# Tuning a minibinder along an esterase's edge strand

A methionine opens the chain of this target, an esterase from a Flavobacteriales bacterium, and forms one corner of the binding site, close to an exposed β-strand. The starting design was a 66-residue minibinder modelled against that surface.

Target sequence: MRVKLKIPNFFHFETLMKVRVTDLNYGQHMGNDVFLSFAHESRVRYFKTIQMTERNFFGCPLIMVDSIVKYKSQAFLGDEIRIKISVVNCTSHGFQLFYLLKNNQTQIDVAYIQTSMVFYNYDNEKIMPFPKKFKDYLKIKN

Starting binder sequence: SRAERRARDVTEYLLKLPTFQEIMKEIKEAIKKGEAEVKISEDGLRATFIFDGYLIVFIVSEDVLN

Computed backbone of the complex, before any changes:
């Protein structure tokens, strides 16, 4: 595919997650949908470190509107996965998160993940503009 | 429903983005060649595409695939 997932030069956050028996598919490796579950858990952990949630992110709820996973290698029971997160590709109404998943023991890349996050007001049922406070926050932290 | 309206609004927003347009073009090409696995969620509002070592998930309206 001509889609280009560029690995960022800077990451804002990292966390560790172990592959558990409940994460395995029949073939005894991490199932496809579990990568997105790891991404979800990791971004919630990231948001918590900046006192934010998916329901209130700089004053507005977020929704995830798409995900792209590029598989690099399989992960197995007991593997420790290091997940590094960067905020990338800001738009008028959202931003993307890039997730680098690496096996912490072998140092082999497991997957690259990118999710598109959009600001959305559930009461108005409207996609909302990118908050100025978050734009200013990103300028300070870069 | 609310979920259907949200999916339509999200899809309209995504279709305006050049990167999304490029990705959808590649997905449609892969489907036409028989090289993509396509899964639709139970509510019909999320599509999963698997091809070329990628897994790609979008919120969809029925018009996106046509």
């Amino acid at each position: 595919m001509r889609v280009k997932l560029k690995i960022p030069n800077f990451f804002h956050f990292e966390t560790l997650m172990k592959v558990r028996v409940t994460d395995l598919n029949y073939g005894q490796h991490m199932g496809n949908d579990v990568f997105l579950s790891f991404a979800h858990e990791s971004r919630v952990r990231y948001f918590k470190t900046i006192q934010m949630t998916e329901r209130n992110f700089f004053g507005c709820p977020l929704i995830m509107v798409d995900s792209i996973v590029k598989y690099k290698s399989q992960a197995f029971l007991g593997d420790e996965i290091r997940i590094k997160i960067s905020v990338v590709n800001c738009t008028s109404h959202g931003f993307q998160l890039f997730y680098l998943l690496k096996n912490n023991q072998t140092q082999i890349d497991v997957a690259y993940i990118q999710t598109s996050m959009v600001f959305y007001n559930y009461d108005n049922e409207k996609i909302m503009p990118f908050p100025k406070k978050f734009k200013d926050y990103l300028k300070i932290k870069n | 429903s609310r979920a259907e309206r949200r999916a339509r609004d999200v899809t309209e927003y995504l279709l305006k983005l050049p990167t999304f347009q490029e990705i959808m073009k590649e997905i449609k090409e892969a489907i036409k060649k028989g090289e993509a696995e396509v899964k639709i969620s139970e509510d019909g509002l999320r599509a999963t595409f698997i091809f070329d070592g990628y897994l790609i998930v979008f919120i969809v309206s029925e018009d996106v695939l046509n």

All structures and binding outcomes here are a model's predictions, not measurements.

The binder's third strand paired with the target's strand from Val65 to Tyr71. Its first helix lay across target Val65, Tyr120 and Ile127 and reached Glu125, while its second met target Met1, Arg2 and Val3. Each variant was made from the working design, the best up to that point, and compared with it. Residues belong to the binder unless marked as the target's.

## Asp9Gly and Phe51Arg

With Asp9Gly and Phe51Arg, predicted affinity fell sharply. No reliable complex emerged. Asp9, in the first helix, had only grazed target Glu125 and Ile127, while Phe51, in the second strand, had rested on target Met1. Glycine may have loosened the helix, and arginine may have suited the greasy methionine poorly.

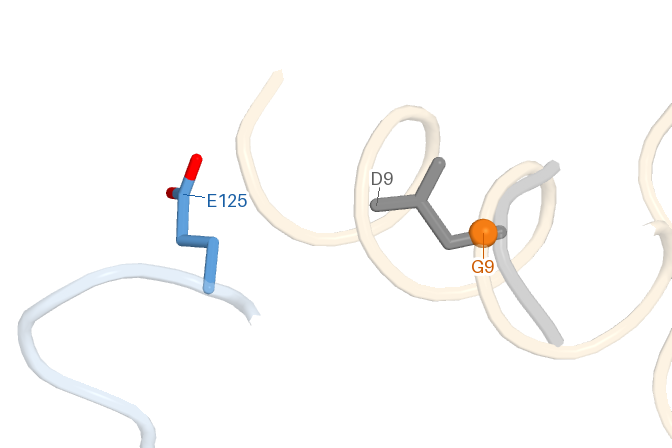
Asp9Gly near target Glu125, with the old side chain gray, the new one orange and target residues blue. These views use one predicted model apiece and draw its polar contacts as dashes; only those that persist from model to model count as bonds in the text.

## Ile50Leu, Asp52Glu and Leu55His

Ile50Leu, Asp52Glu and Leu55His gave what was expected to be a weaker binder. Position 50 still just brushed target Asn32, and loop position 52 kept its hydrogen bonds. His55 preserved the strand pairing but lost leucine's side-chain contact with target Val69, perhaps because a polar ring fits that spot less well.

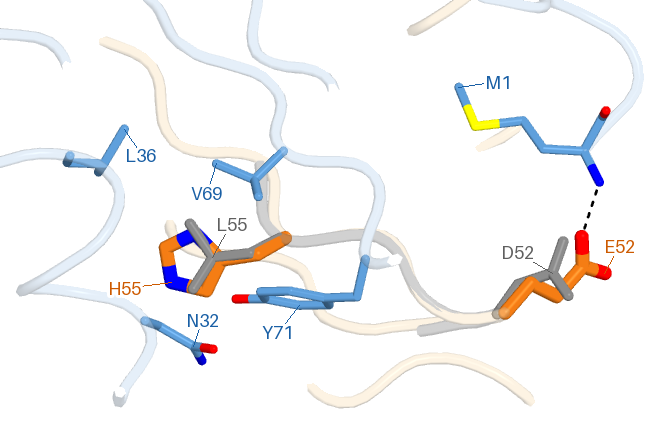
Leu55His and Asp52Glu beside target Met1, Asn32, Leu36, Val69 and Tyr71.

## Arg6Gln, Glu26Asp and Val60Tyr

Arg6Gln, Glu26Asp and Val60Tyr raised predicted affinity, and this variant became the working design. In the second helix, the shorter Asp26 gave up a hydrogen bond to target Val3's backbone but formed a salt bridge with target Arg2. Gln6 stayed against target Tyr120 while leaving Ile63, and loop position 60 had no lasting contact either way. The new charge pair is a plausible contributor, though no change was tested alone.

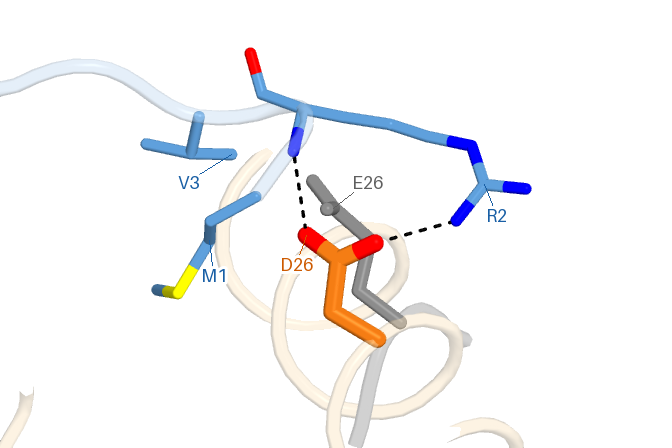
Glu26Asp beside target Met1, Arg2 and Val3.

## Gln6Asp, Thr19Ser and Arg46Pro

After Gln6Asp, Thr19Ser and Arg46Pro, the model rated binding far less likely. Asp6 added a hydrogen bond to target Tyr120, while positions 19 and 46 lost only faint contacts with target Val3 and Met64, respectively. Proline lacks a backbone NH and may have distorted the binder's second strand.

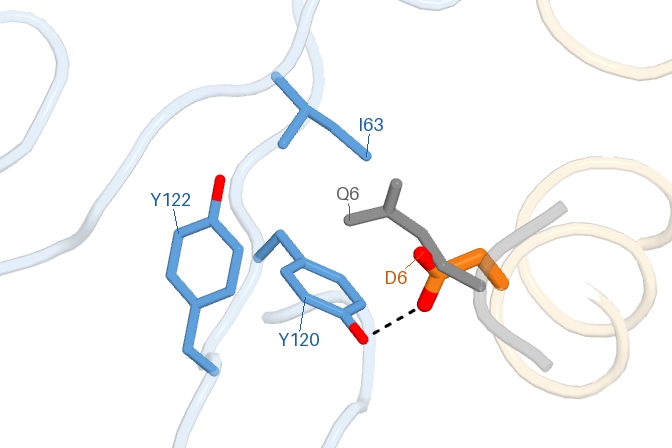
Gln6Asp near target Ile63, Tyr120 and Tyr122.

## Arg2Ile and Phe51Tyr

Predicted affinity dropped with Arg2Ile and Phe51Tyr. Isoleucine still touched target Glu125 but, being uncharged, could not keep arginine's salt bridge, which may have mattered. Tyr51 lay against target Met1 as phenylalanine had, although Ile56 lost contact with that methionine.

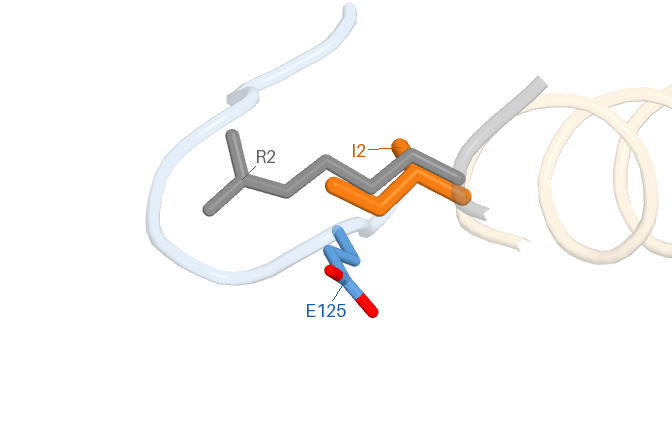
Arg2Ile next to target Glu125.

## Arg2Lys, Gly53Asp and Val57Ile

Arg2Lys, Gly53Asp and Val57Ile made binding less likely, by the model. Lys2 kept the salt bridge to target Glu125, and Ile57 kept valine's contacts with target Leu36 and Ser67. Asp53 gained a salt bridge to target Lys70, but neighboring Asp52 lost its backbone hydrogen bond to that lysine. The loop may depend on glycine's flexibility.

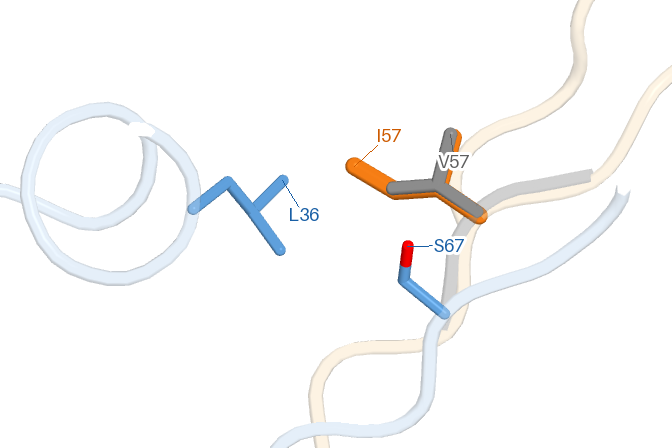
Val57Ile beside target Leu36 and Ser67.

## Gln6Lys, Asp52Ser and Tyr54His

The variant with Gln6Lys, Asp52Ser and Tyr54His was expected to be a much weaker binder. The model could not place it with confidence. Gln6 had touched target Tyr120, Asp52 had bonded to target Lys70, and Tyr54, in the pairing strand, had spanned target Met1, Ile68 and Lys70. A smaller, more polar histidine might cover that patch poorly.

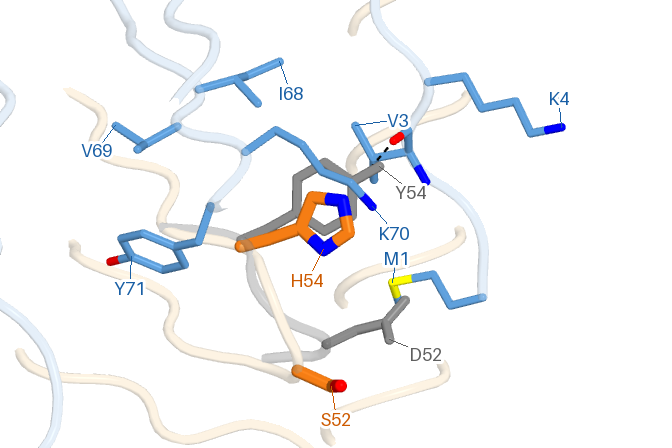
Tyr54His and Asp52Ser near target Met1, Val3, Ile68 and Lys70.

## Gln6Phe and Phe58His

Gln6Phe and Phe58His lowered predicted affinity. Phe6 reached target Ile63 as well as Tyr120, and His58, in the pairing strand, stayed against target Asp66. Nearby Arg5 lost its salt bridge to target Glu125, which may have offset the added hydrophobic contact.

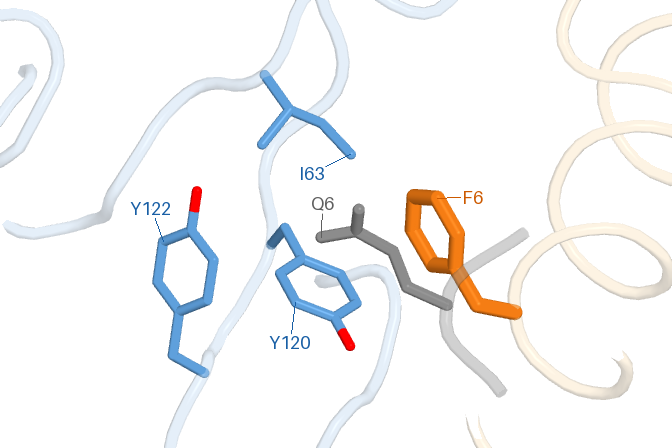
Gln6Phe near target Ile63, Tyr120 and Tyr122.

## Leu14Phe and Phe58Ala

Leu14Phe with Phe58Ala brought a large fall in predicted affinity. From the first helix, Phe14 extended beyond target Val65 to Ser116 and Val118. Ala58, however, only skimmed target Val65 and Asp66. Removing its ring may have left a gap that the extra contacts could not offset.

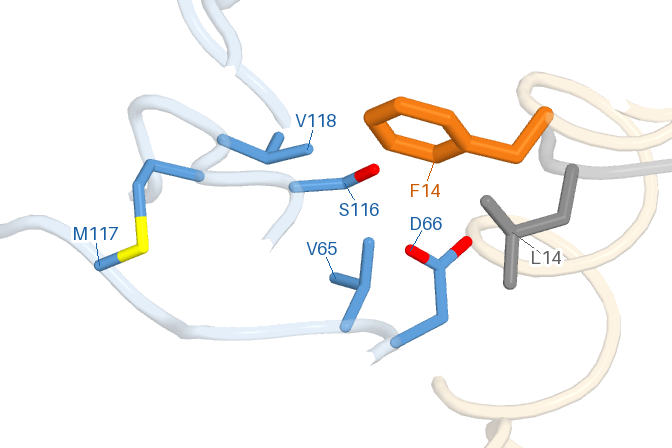
Leu14Phe near target Val65, Ser116 and Val118.

## Ile23Arg, Asp52Lys and Ile59Leu

By the model, Ile23Arg, Asp52Lys and Ile59Leu left the binder much less likely to bind. Ile23 had nestled among target Met1, Val3 and Ile68. Arginine kept only Ile68 and formed a salt bridge with target Asp66, probably a poor trade for hydrophobic cover. Lys52 lost the bond to target Lys70, while Leu59 held on to target Val65.

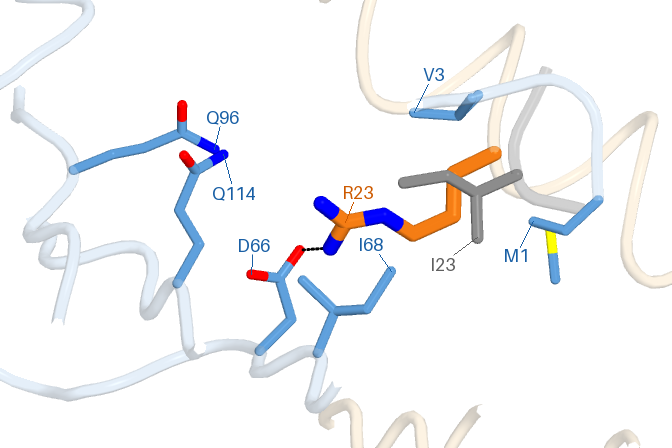
Ile23Arg among target Met1, Val3, Asp66 and Ile68.

## Phe51Ser and Leu55Ala

A weaker binder was expected from Phe51Ser and Leu55Ala. Ser51 no longer reached target Met1, though Phe49 picked up a contact there. Ala55 kept the strand pairing but lost side-chain contact with target Leu36 and Val69. Both smaller residues probably left hydrophobic surface uncovered.

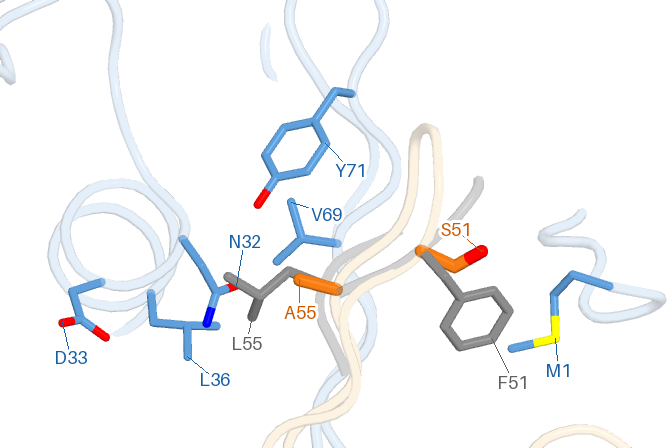
Leu55Ala and Phe51Ser near target Met1, Leu36, Val69 and Tyr71.

## Val10Asp and Tyr54Thr

Predicted affinity plunged with Val10Asp and Tyr54Thr, and no dependable arrangement of the two chains was found. Val10 had sat against target Val65, where burying a charge would be costly. Threonine was probably too short to span target Met1, Ile68 and Lys70 as tyrosine had. Either could account for the fall.

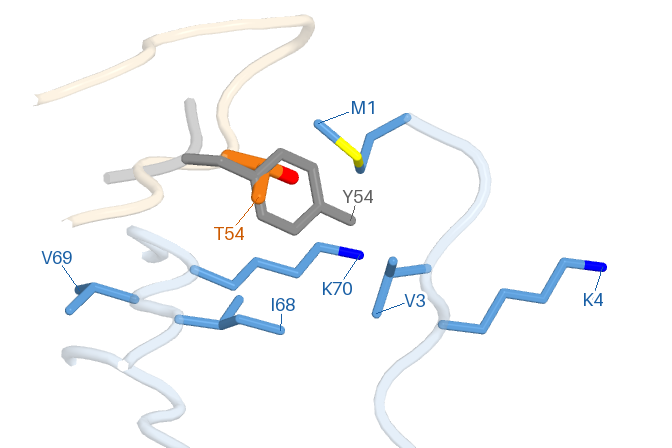
Tyr54Thr near target Met1, Ile68 and Lys70.

## Gln6Glu, Gly53Ser and Leu55Gln

Gln6Glu, Gly53Ser and Leu55Gln made binding far less likely in the model. The new residues formed hydrogen bonds to target Tyr122, Lys70 and Tyr71, respectively. Yet Gln55 lost leucine's packing against target Asn32, Leu36 and Val69, and the binder's Arg2 lost its salt bridge. Polar bonds apparently did not make up for these losses.

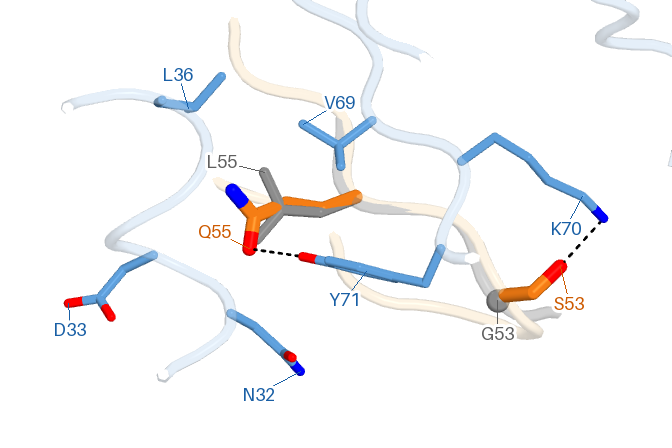
Leu55Gln and Gly53Ser near target Leu36, Val69, Lys70 and Tyr71.

## Ile23Ser, Asp26Glu and Ile56Ser

With Ile23Ser, Asp26Glu and Ile56Ser, the binder was expected to be far weaker. Both isoleucines had covered target Met1 and Ile68. Ser23 made only glancing contacts, and Ser56 offered just a hydrogen bond to target Ser67's backbone. Glu26 and Glu29 also lacked salt bridges to target Arg2, so this corner seems to have lost both packing and charge pairing.

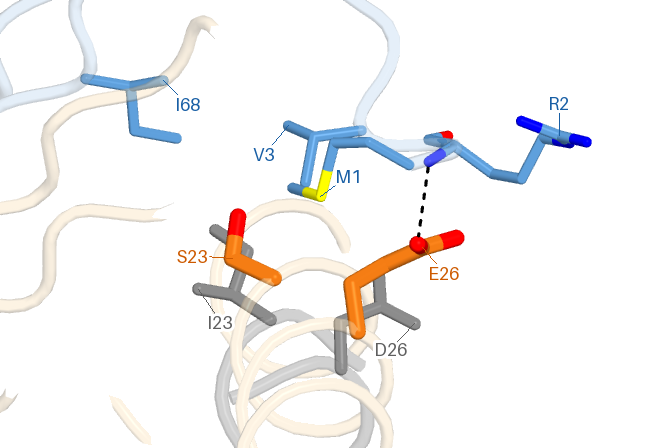
Asp26Glu and Ile23Ser near target Met1, Arg2, Val3 and Ile68.

## Asp9Ala and Glu62Gln

Predicted affinity rose with Asp9Ala and Glu62Gln, and both were carried into the working design. Loop residue Glu62 had made no lasting contact. Neutral Gln62 settled against target Ile63, hydrogen-bonded to target Met64's backbone and used its own backbone to bond to target Tyr122. Ala9 remained peripheral but, unlike glycine, favors a helix, and it removed a negative charge near target Glu125. Either change could have helped.

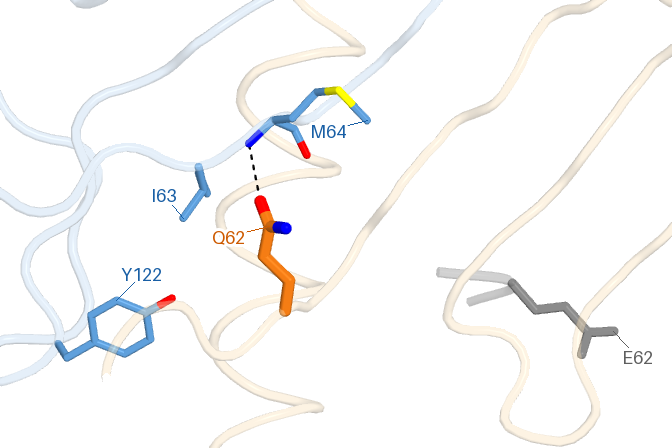
Glu62Gln near target Ile63, Met64 and Tyr122, with the old binder laid onto the new pose.

## Ile59Leu, Gln62Lys and Val64Ile

Ile59Leu, Gln62Lys and Val64Ile reduced predicted affinity. Lys62 lost glutamine's contacts, and Ile64 lost valine's hold on target Glu54 and Tyr122, suggesting that the binder's tail had come away. Leu59 kept its strand pairing but shifted its side-chain contact from target Met64 to Val65.

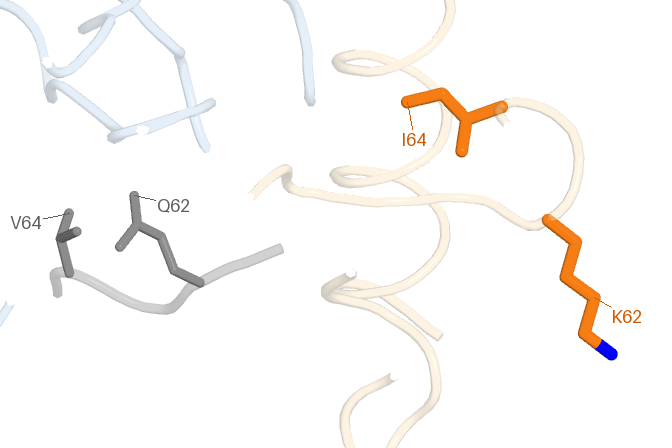
Val64Ile and Gln62Lys, with the old binder laid onto the new pose and no target residue close enough to draw.

## Gly53Met, Leu55Ile and Phe58Trp

The model judged Gly53Met, Leu55Ile and Phe58Trp much less likely to bind. Met53 and Trp58 added bulk without gaining partners, and Asp52 lost its bond to target Lys70. Ile55, though as hydrophobic as leucine, lost side-chain contact with target Leu36 and Val69, hinting that shape matters there too.

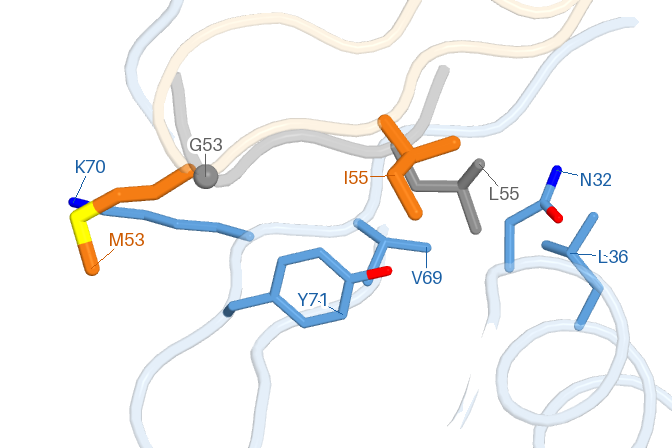
Leu55Ile and Gly53Met near target Asn32, Leu36, Val69, Lys70 and Tyr71.

## The resulting design

The best design overall combined Arg6Gln, Asp9Ala, Glu26Asp, Val60Tyr and Glu62Gln. It was expected to be a much stronger binder than the start, and its interface was predicted with confidence.

Final binder sequence: SRAERQARAVTEYLLKLPTFQEIMKDIKEAIKKGEAEVKISEDGLRATFIFDGYLIVFIYSQDVLN

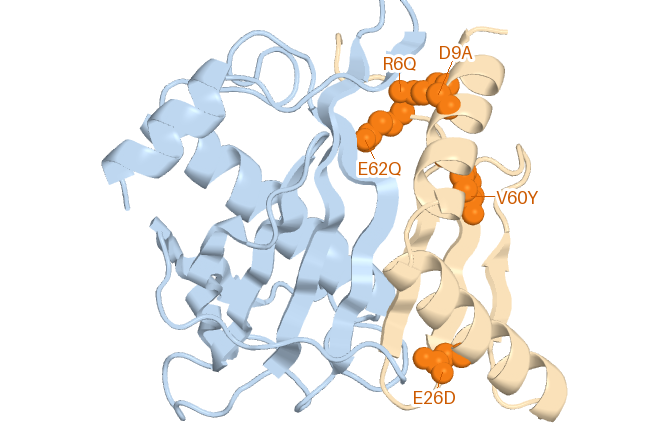
The final complex, with the target pale blue, the binder pale orange and side chains that differ from the start as orange spheres.

## What this target wants

Because changes came in groups, preferences at single positions remain inferences. The predictions favor a strand paired along target Val65 to Tyr71, with well-fitted hydrophobic side chains around it. Leu55 reached target Leu36 and Val69, and every replacement lost the Val69 side-chain contact. Ile23, Phe51, Tyr54 and Ile56 covered the patch formed by target Met1, Val3 and Ile68, while Val10 covered target Val65. Keeping Gly53 in the loop and Phe58 against target Asp66 was also favored.

At the edges, the predictions favor acidic side chains such as Asp26 and Glu29 facing target Arg2, and basic Arg5 facing target Glu125. Neutral Gln6 and Gln62, along with Val64, suited the surface around target Ile63, Tyr120 and Tyr122.

They argue against shrinking or charging the hydrophobic anchors, putting proline in a strand or glycine in a helix, and trading packing for a new hydrogen bond or salt bridge.